The target was an archease domain-containing protein from Planctomycetales bacterium 4484_123. The site of interest joined an acidic stretch of loop and helix to a neighbouring segment bearing a tryptophan and a histidine.

Target sequence: MAKHWEMFDHTADAGLAGRGESLCELFEAMAEGLARFICPSPPAEPRETRRVDVEAEDIEALMVEFLSAVLAVIQAEHMVVGPVRVEEASPRAVRARLLAERYDPRRHELAAEVKAITWHKLQVTCENDTWTARVILDI

The starting design, an 80-residue helical minibinder: DEELVEELVKLIREYFPNFSRTEAEDVAYRVIHVVRKYGVKSDEEAIEILEKHMPKFSKRYPEDFKILAKLIAALIKKMQ

Modelled complex:
């Protein structure tokens, strides 16, 4: 199945789920979903690139570290992220490029702020050649 | 796991009293994941594994973290 993401309700927080036919697609879906949750409209002309290269001890830690790094680009570097291109992914490493543009309050409307990517009910699984993940976002 | 998370939150906040409940809960979920996935056979292994997966905590509070790591691992095994 093609890559996909969706939000789901979780009490006072928000849930992000995604899927892909590869780890690359899964990480792309999750990062793009996080970006759209924060800023629902993708950037029209993303002229900048930010690299996110992350390693971790297992795939759950990798997902948390990866999304936390994407979050820092969005909220600490004040970027609006569009397409995410994962060049390499394994259960312990991910290398990605974020196509982005600088945040401009006249052009971009933020729908949410995320305080943290959490470990609560974190899942990363593969069944029948489909990768899925679920994370709870602290908002 | 609600009882285990609650006991871990109490233990974590004893050593890090400035943590909010939410911060302590997230640490609790993380340490449960680590201890269950990798297993822990001894006090030294608890310290090594938890230091590896929580380097910022262990670096900032090296002696308290070693004590906490042993207590966390024992609590998780006892309450499962």
């Amino acid at each position: 199945m093609a890559k996909h993401w969706e939000m789901f309700d979780h009490t006072a927080d928000a849930g992000l789920a995604g899927r892909g036919e590869s780890l690359c697609e899964l990480f792309e879906a999750m990062a793009e979903g996080l970006a759209r949750f924060i800023c629902p409209s993708p950037p029209a002309e993303p002229r900048e690139t930010r690299r996110v290269d992350v390693e971790a001890e297992d795939i759950e830690a990798l997902m948390v570290e990866f999304l936390s790094a994407v979050l820092a680009v969005i909220q600490a570097e004040h970027m609006v992220v569009g397409p995410v291109r994962v060049e390499e992914a394994s259960p312990r490493a991910v290398r990605a490029r974020l196509l982005a543009e600088r945040y401009d309050p006249r052009r971009h409307e933020l729908a949410a702020e995320v305080k943290a990517i959490t470990w609560h009910k974190l899942q990363v699984t593969c069944e029948n050649d489909t990768w899925t993940a679920r994370v709870i976002l602290d908002i | 796991d609600e009882e285990l998370v609650e006991e871990l939150v109490k233990l974590i906040r004893e050593y890090f009293p400035n943590f909010s409940r939410t911060e302590a809960e997230d640490v609790a979920y993380r340490v449960i994941h680590v201890v269950r996935k990798y297993g822990v056979k001894s006090d030294e292994e608890a310290i090594e594994i938890l230091e590896k997966h929580m380097p910022k905590f262990s670096k900032r509070y090296p002696e308290d973290f070693k004590i906490l790591a042993k207590l966390i691992a024992a609590l998780i095994k006892k309450m499962q």

On the target, the acidic side comprised E57 and D58 in a loop and E60 in a helix, next to the small A61. The rest of the site consisted of strand residues I117, T118 and D138 and loop residues W119 and H120. All structures and binding outcomes here were predicted by computer, and none was measured experimentally. Each design was made from, and compared with, the incumbent, meaning the best design so far.

## Design 1: four swaps on helix 2

The binder received D to E at position 26, Y to H at position 29, R to L at position 30 and Y to D at position 38. The starting design had no reliable placement on the target, so the old residues had no assignable partners. Together the swaps were predicted to be harmful. The variant also lacked a dependable pose, leaving no contacts to explain the result.

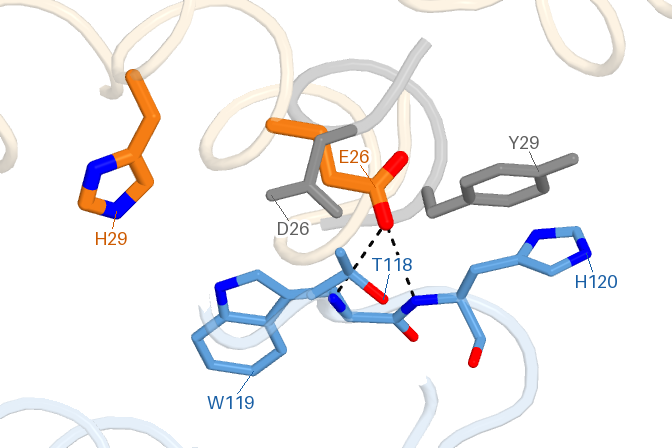
D to E at position 26 and Y to H at position 29 near target T118, W119 and H120, with old side chains gray, new ones orange and target residues blue. The close-ups each come from a single predicted structure, whose polar contacts are dashed; a bond that most other predictions lack is treated as absent in the text.

## Design 2: positions 30 and 38

R to D at position 30 reversed a charge, and Y to M at position 38 removed an aromatic ring. Neither old residue had an established contact. The modelled interface deteriorated and the placement remained uncertain, so the starting design stayed the incumbent.

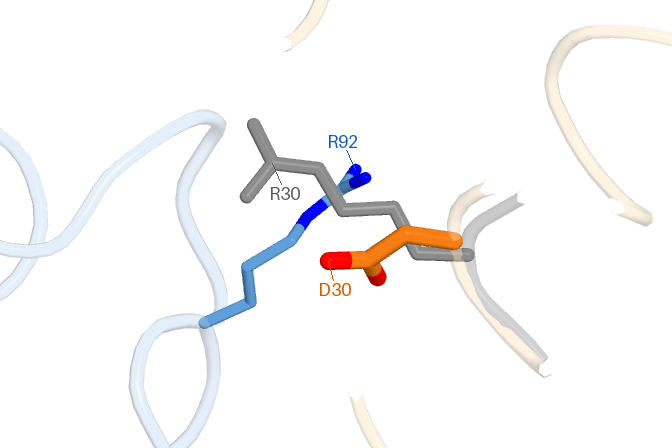
R to D at position 30 near target R92, with the old binder laid onto the new pose.

## Design 3: position 53

On helix 3, H to F at position 53 replaced a histidine with no defined partner. This swap was predicted to be helpful and was carried forward. The binder now had a credible pose, with F53 resting against target E57, D58, A61 and W119. A nonpolar ring probably suited the alanine methyl group and the carbon portions of the surrounding side chains better than the more polar histidine did.

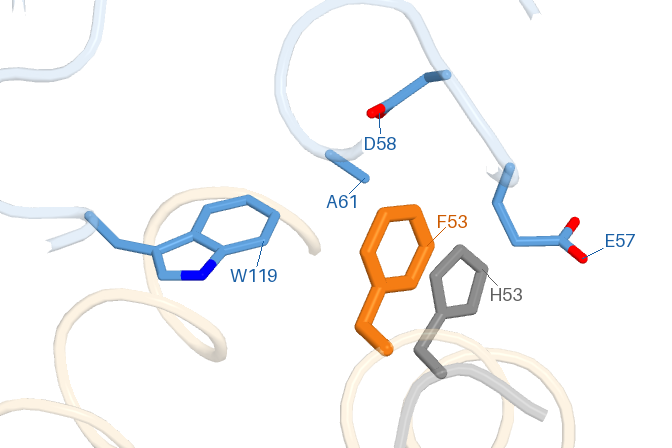
H to F at position 53, with target E57, D58, A61 and W119.

## Design 4: position 38

Y to W at position 38 enlarged a helix 2 residue that hydrogen-bonded to target D58. The modelled interface deteriorated, and tyrosine was kept. W38 also formed a hydrogen bond to D58, so the contacts alone did not explain the loss. The bulkier indole may have been harder to accommodate while reaching the same carboxylate.

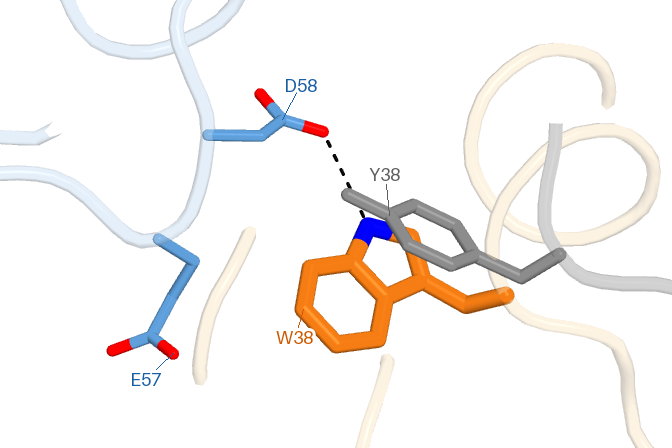
Y to W at position 38, beside target E57 and D58.

## Design 5: positions 30 and 72

R to K at position 30 came with I to L at position 72. R30 had lain against target W119, whereas I72, on helix 5, had no lasting contact with the target. The modelled interface improved, and both swaps entered the incumbent.

K30 still lay against W119 and L72 stayed out of contact, while binder F53 lost its contact with W119. Lysine can lay its methylene chain along an indole ring, but no new contact accounted for the gain, and neither swap could be credited alone.

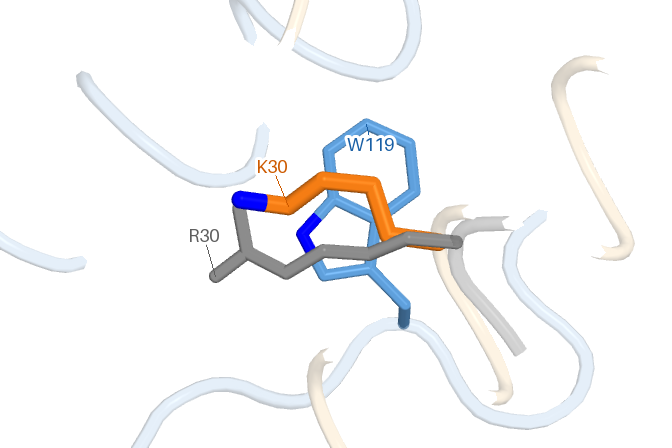
R to K at position 30, next to target W119.

## Design 6: position 53

F to W at position 53 expanded the ring that touched target E57, D58 and A61. The swap was predicted to be harmful and was dropped. Yet W53 kept those partners and reached W119, binder D26 settled against target T118, and binder K52 formed a salt bridge with target E57. Added contacts thus did not guarantee a better design. Phenylalanine perhaps offered a better balance of size and nonpolar character than either histidine or tryptophan.

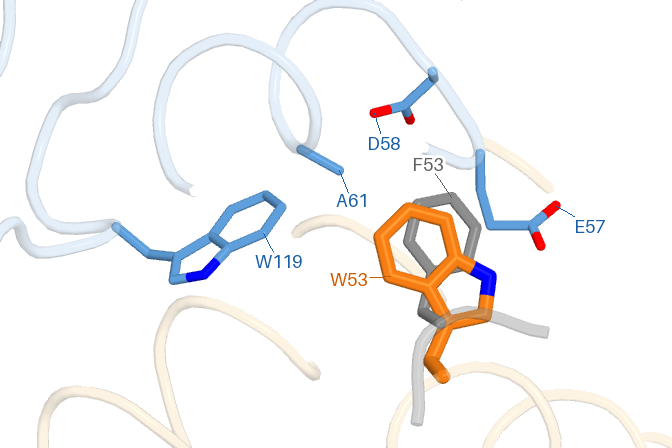
F to W at position 53, with target E57, D58, A61 and W119.

## Design 7: position 29

Y to V at position 29 shortened a helix 2 side chain that leaned on target W119 and H120. With valine the modelled interface deteriorated, so Y29 stayed. V29 touched W119 but no longer H120, although binder D26 gained contact with target T118. The small, branched side chain probably could not span both target rings.

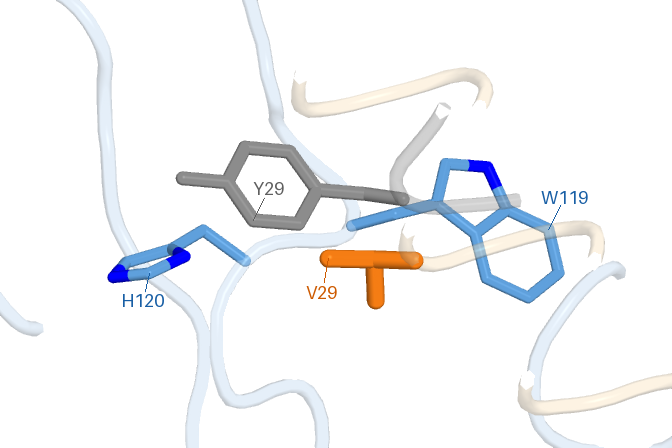
Y to V at position 29, beside target W119 and H120.

## Design 8: positions 37 and 52

K to Y at position 37 was paired with K to R at position 52. K37 had formed salt bridges with target D58 and E60, and K52 had rested against E57. The pair was predicted to be very harmful and was discarded. The binder no longer had a reliable pose. Removing a positive charge from between the carboxylates was a plausible cause, though this design did not separate the swaps.

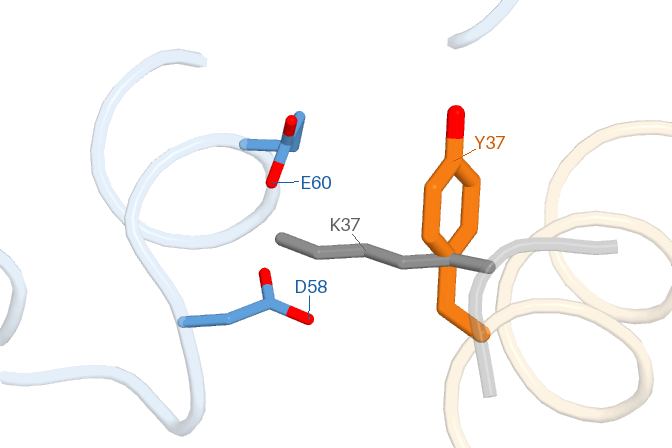
K to Y at position 37, with target D58 and E60.

## Design 9: position 26

D to N at position 26 replaced a carboxylate with an amide of similar size, where aspartate had only grazed target T118 and W119. The modelled interface improved, making this the new incumbent. N26 sat against T118 and hydrogen-bonded to the backbone of W119. Unlike a charged aspartate, asparagine can donate a hydrogen bond, which likely suited the exposed backbone. Shedding a negative charge near an acidic site may also have helped.

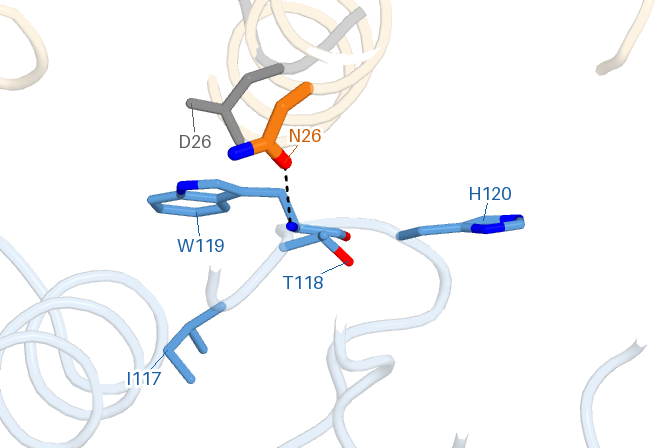
D to N at position 26, with target I117, T118, W119 and H120.

## Design 10: positions 26 and 37

N to F at position 26 was combined with K to A at position 37. N26 had engaged target T118 and the W119 backbone, while K37 had paired with D58 and E60. The modelled interface deteriorated sharply, and the incumbent stood. No trustworthy pose remained. Neither new side chain could make the polar interactions of the old one, so the binder may have lost its hold on both sides of the site.

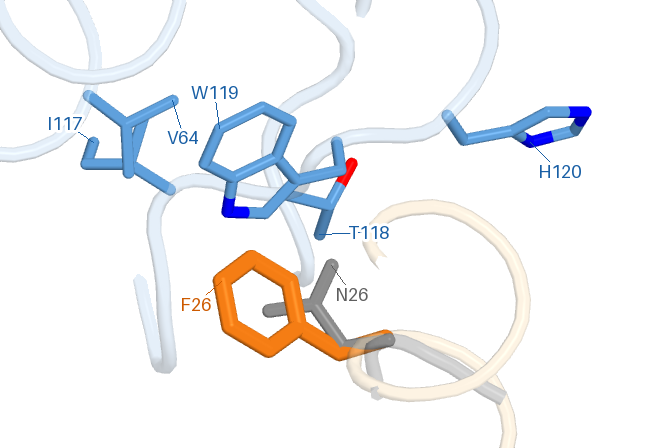
N to F at position 26, with the variant laid onto the earlier pose near target V64, I117, T118, W119 and H120.

## Design 11: positions 30 and 33

K to Q at position 30 accompanied H to Y at position 33. Both old residues touched target W119, and H33 also touched E60 and hydrogen-bonded to D58. The combination was predicted to be harmful and was not kept. Q30 remained on W119, while Y33 lay against D58, E60 and W119 and hydrogen-bonded to both acids. These contacts did not explain the decline, although the loss of lysine's charge might have contributed.

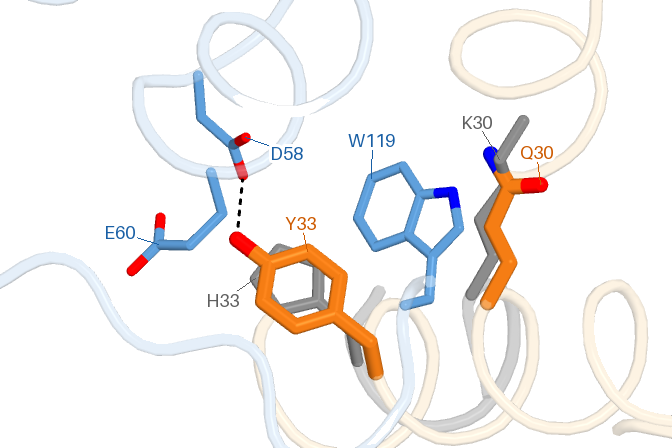
H to Y at position 33 and K to Q at position 30, with target D58, E60 and W119.

## Design 12: positions 30 and 37

K to F at position 30 altered a residue lying on target W119, and K to R at position 37 altered the salt-bridge partner of D58 and E60. A large deterioration of the modelled interface followed, so both lysines stayed. F30 and R37 made the same kinds of contact with the same partners, leaving the drop unexplained. Greater bulk at either position, or the missing charge at 30, could have been responsible.

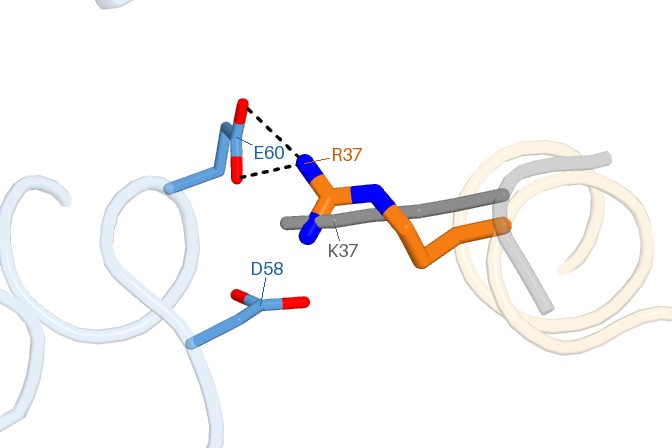
K to R at position 37, beside target D58 and E60.

## Design 13: positions 9, 21, 52 and 71

The swaps were V to T at position 9, R to Y at position 21, K to R at position 52 and L to E at position 71. Of the old residues, only K52 consistently touched the target, at E57. The set was predicted to be helpful, and all four were carried forward.

R52 lay against E57 and formed a salt bridge with it, while the other three stayed out of steady contact. Binder N26 also gained a hydrogen bond to the backbone of target I117. Arginine's broad guanidinium group pairs well with a carboxylate, making it a plausible but unproven contributor. Its presence here also suggested that the loss of K37 had been the problem in design 8.

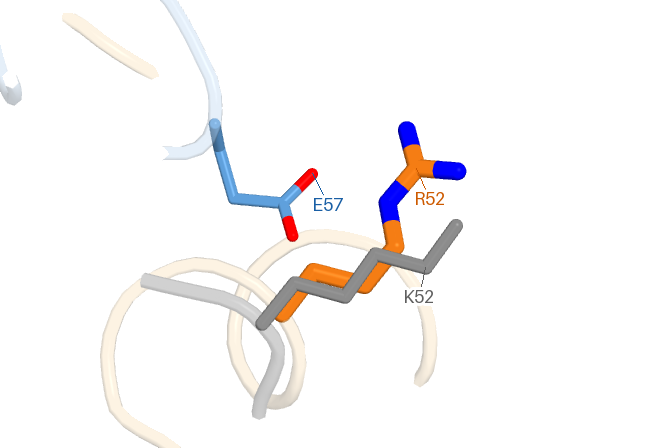
K to R at position 52, next to target E57.

## Design 14: positions 13 and 58

R to Q at position 13, on helix 1, came with S to A at position 58, on helix 4. Neither binder residue had a persistent target partner. The swaps were predicted to be harmless but offered no clear gain, and the incumbent was retained. The new residues also stayed off the interface, which probably explained the similar result.

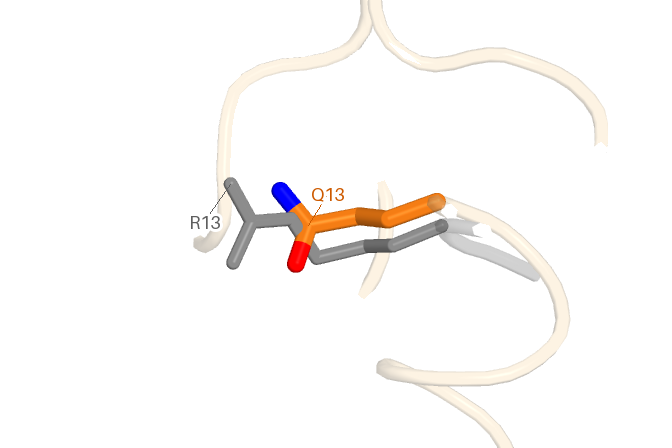
R to Q at position 13, with no target residue near enough to draw.

## Design 15: position 77

K to I at position 77 removed a charge on helix 5, where the lysine made no regular contact with the target. The modelled interface was essentially unchanged, and the swap was not adopted. Isoleucine found no target partner either.

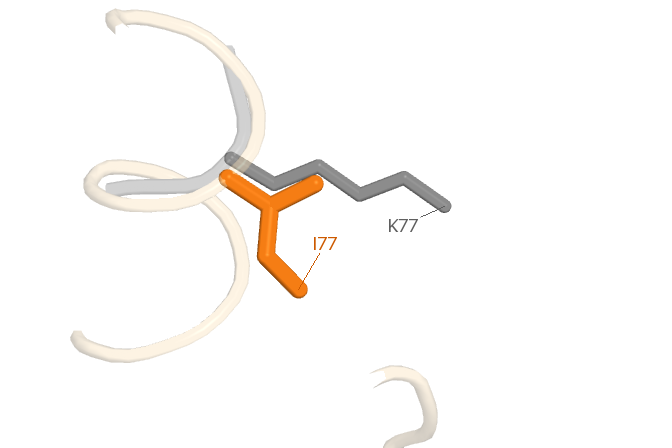
K to I at position 77, with no target residue within drawing range.

## Design 16: positions 29, 30, 33 and 53

This design combined Y to E at position 29, K to M at position 30, H to F at position 33 and F to K at position 53. In the incumbent, Y29, K30 and H33 all touched target W119. Y29 also lay against H120 and hydrogen-bonded to it, H33 touched E60, and F53 covered E57, D58 and A61.

The swaps were predicted to be severely harmful and were rejected. The binder's placement became uncertain. Putting charged chains in place of the rings at 29 and 53 plausibly disrupted the packing, but no single swap could be blamed.

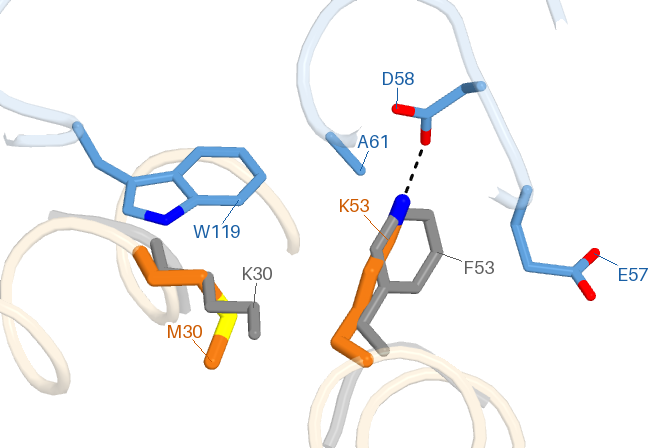
F to K at position 53 and K to M at position 30, with target E57, D58, A61 and W119.

## Design 17: position 76

I to V at position 76 trimmed a helix 5 residue with no sustained target contact. The change was predicted to be harmless, though it did not displace the incumbent. V76 likewise stayed clear of the target, and the fold presumably tolerated the smaller side chain.

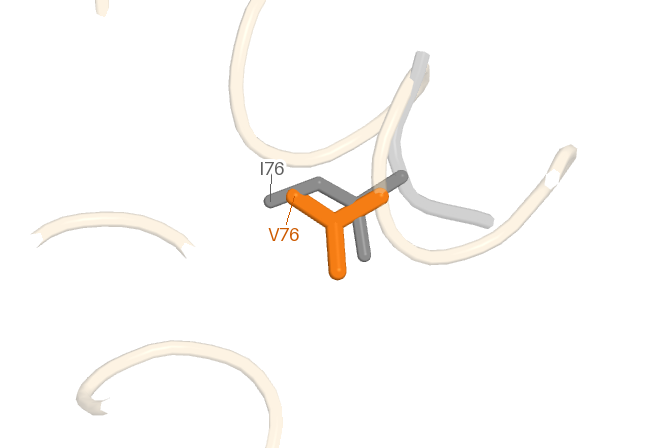
I to V at position 76, with no target residue close enough to show.

## Design 18: positions 29, 30, 33 and 53

Y to G at position 29, K to D at position 30 and H to Y at position 33 changed the residues lying on target W119, H120 and E60. F to L at position 53 changed the ring over E57, D58 and A61. The modelled interface deteriorated greatly, and the incumbent held. The variant had no dependable pose. Glycine removes the side chain and tends to destabilize helices, while aspartate brings negative charge toward an acidic site, so both were possible contributors.

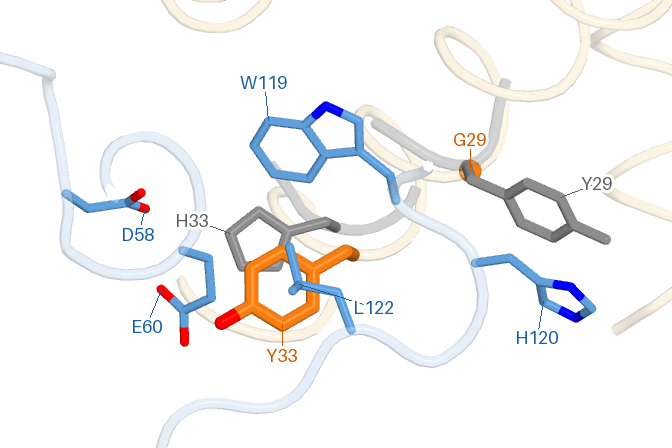
H to Y at position 33 and Y to G at position 29, with the variant laid onto the earlier pose near target D58, E60, W119, H120 and L122.

## Design 19: positions 29, 30, 33 and 53

Here the swaps were Y to F at position 29, K to Y at position 30, H to Q at position 33 and F to L at position 53. The old helix 2 residues had gathered around target W119, reaching H120 and E60, while F53 had met E57, D58 and A61. This set was predicted to be very harmful and was set aside. No reliable placement survived. The loss of the hydroxyl at 29, the charge at 30 or the rings at 33 and 53 might each have mattered.

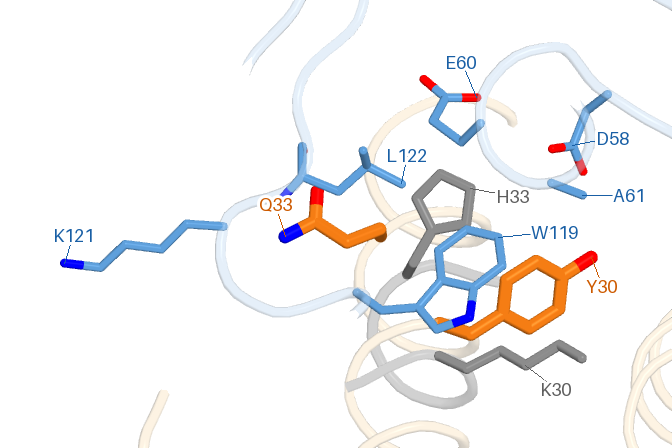
K to Y at position 30 and H to Q at position 33, with target D58, E60, A61, W119, K121 and L122.

## What the predictions favored

The best overall was design 13, which also carried the swaps from designs 3, 5 and 9. Its modelled interface was greatly improved over the start and was predicted with confidence.

Final sequence: DEELVEELTKLIREYFPNFSYTEAENVAYKVIHVVRKYGVKSDEEAIEILERFMPKFSKRYPEDFKILAKELAALIKKMQ

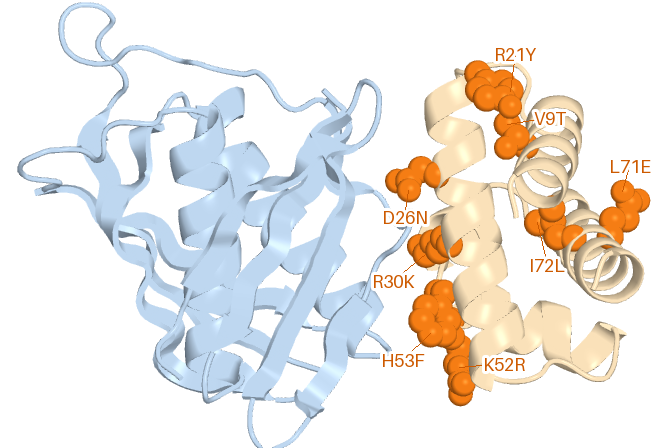
The whole final complex, with the target pale blue, the binder pale orange and side chains that differ from the start as orange spheres.

Binder helices 2 and 3 carried the interface. Facing the target's acidic side, the predictions favored positive charges and a hydrogen-bond donor: K37 for D58 and E60, R52 for E57, and Y38 for D58. They preferred a medium-sized nonpolar ring, F53, over target E57, D58 and A61. Around target W119 they favored binder Y29, which also reached H120, together with K30 and H33, although the evidence for positions 30, 33, 37 and 52 came only from combined swaps. A neutral amide, N26, suited target T118 and the backbone of I117 and W119.

The predictions argued against tryptophan at binder positions 38 and 53, valine at 29 and aspartate at 26. The largest predicted losses came from combinations that replaced K37 or changed positions 29, 30, 33 and 53 together, making these the changes most worth avoiding.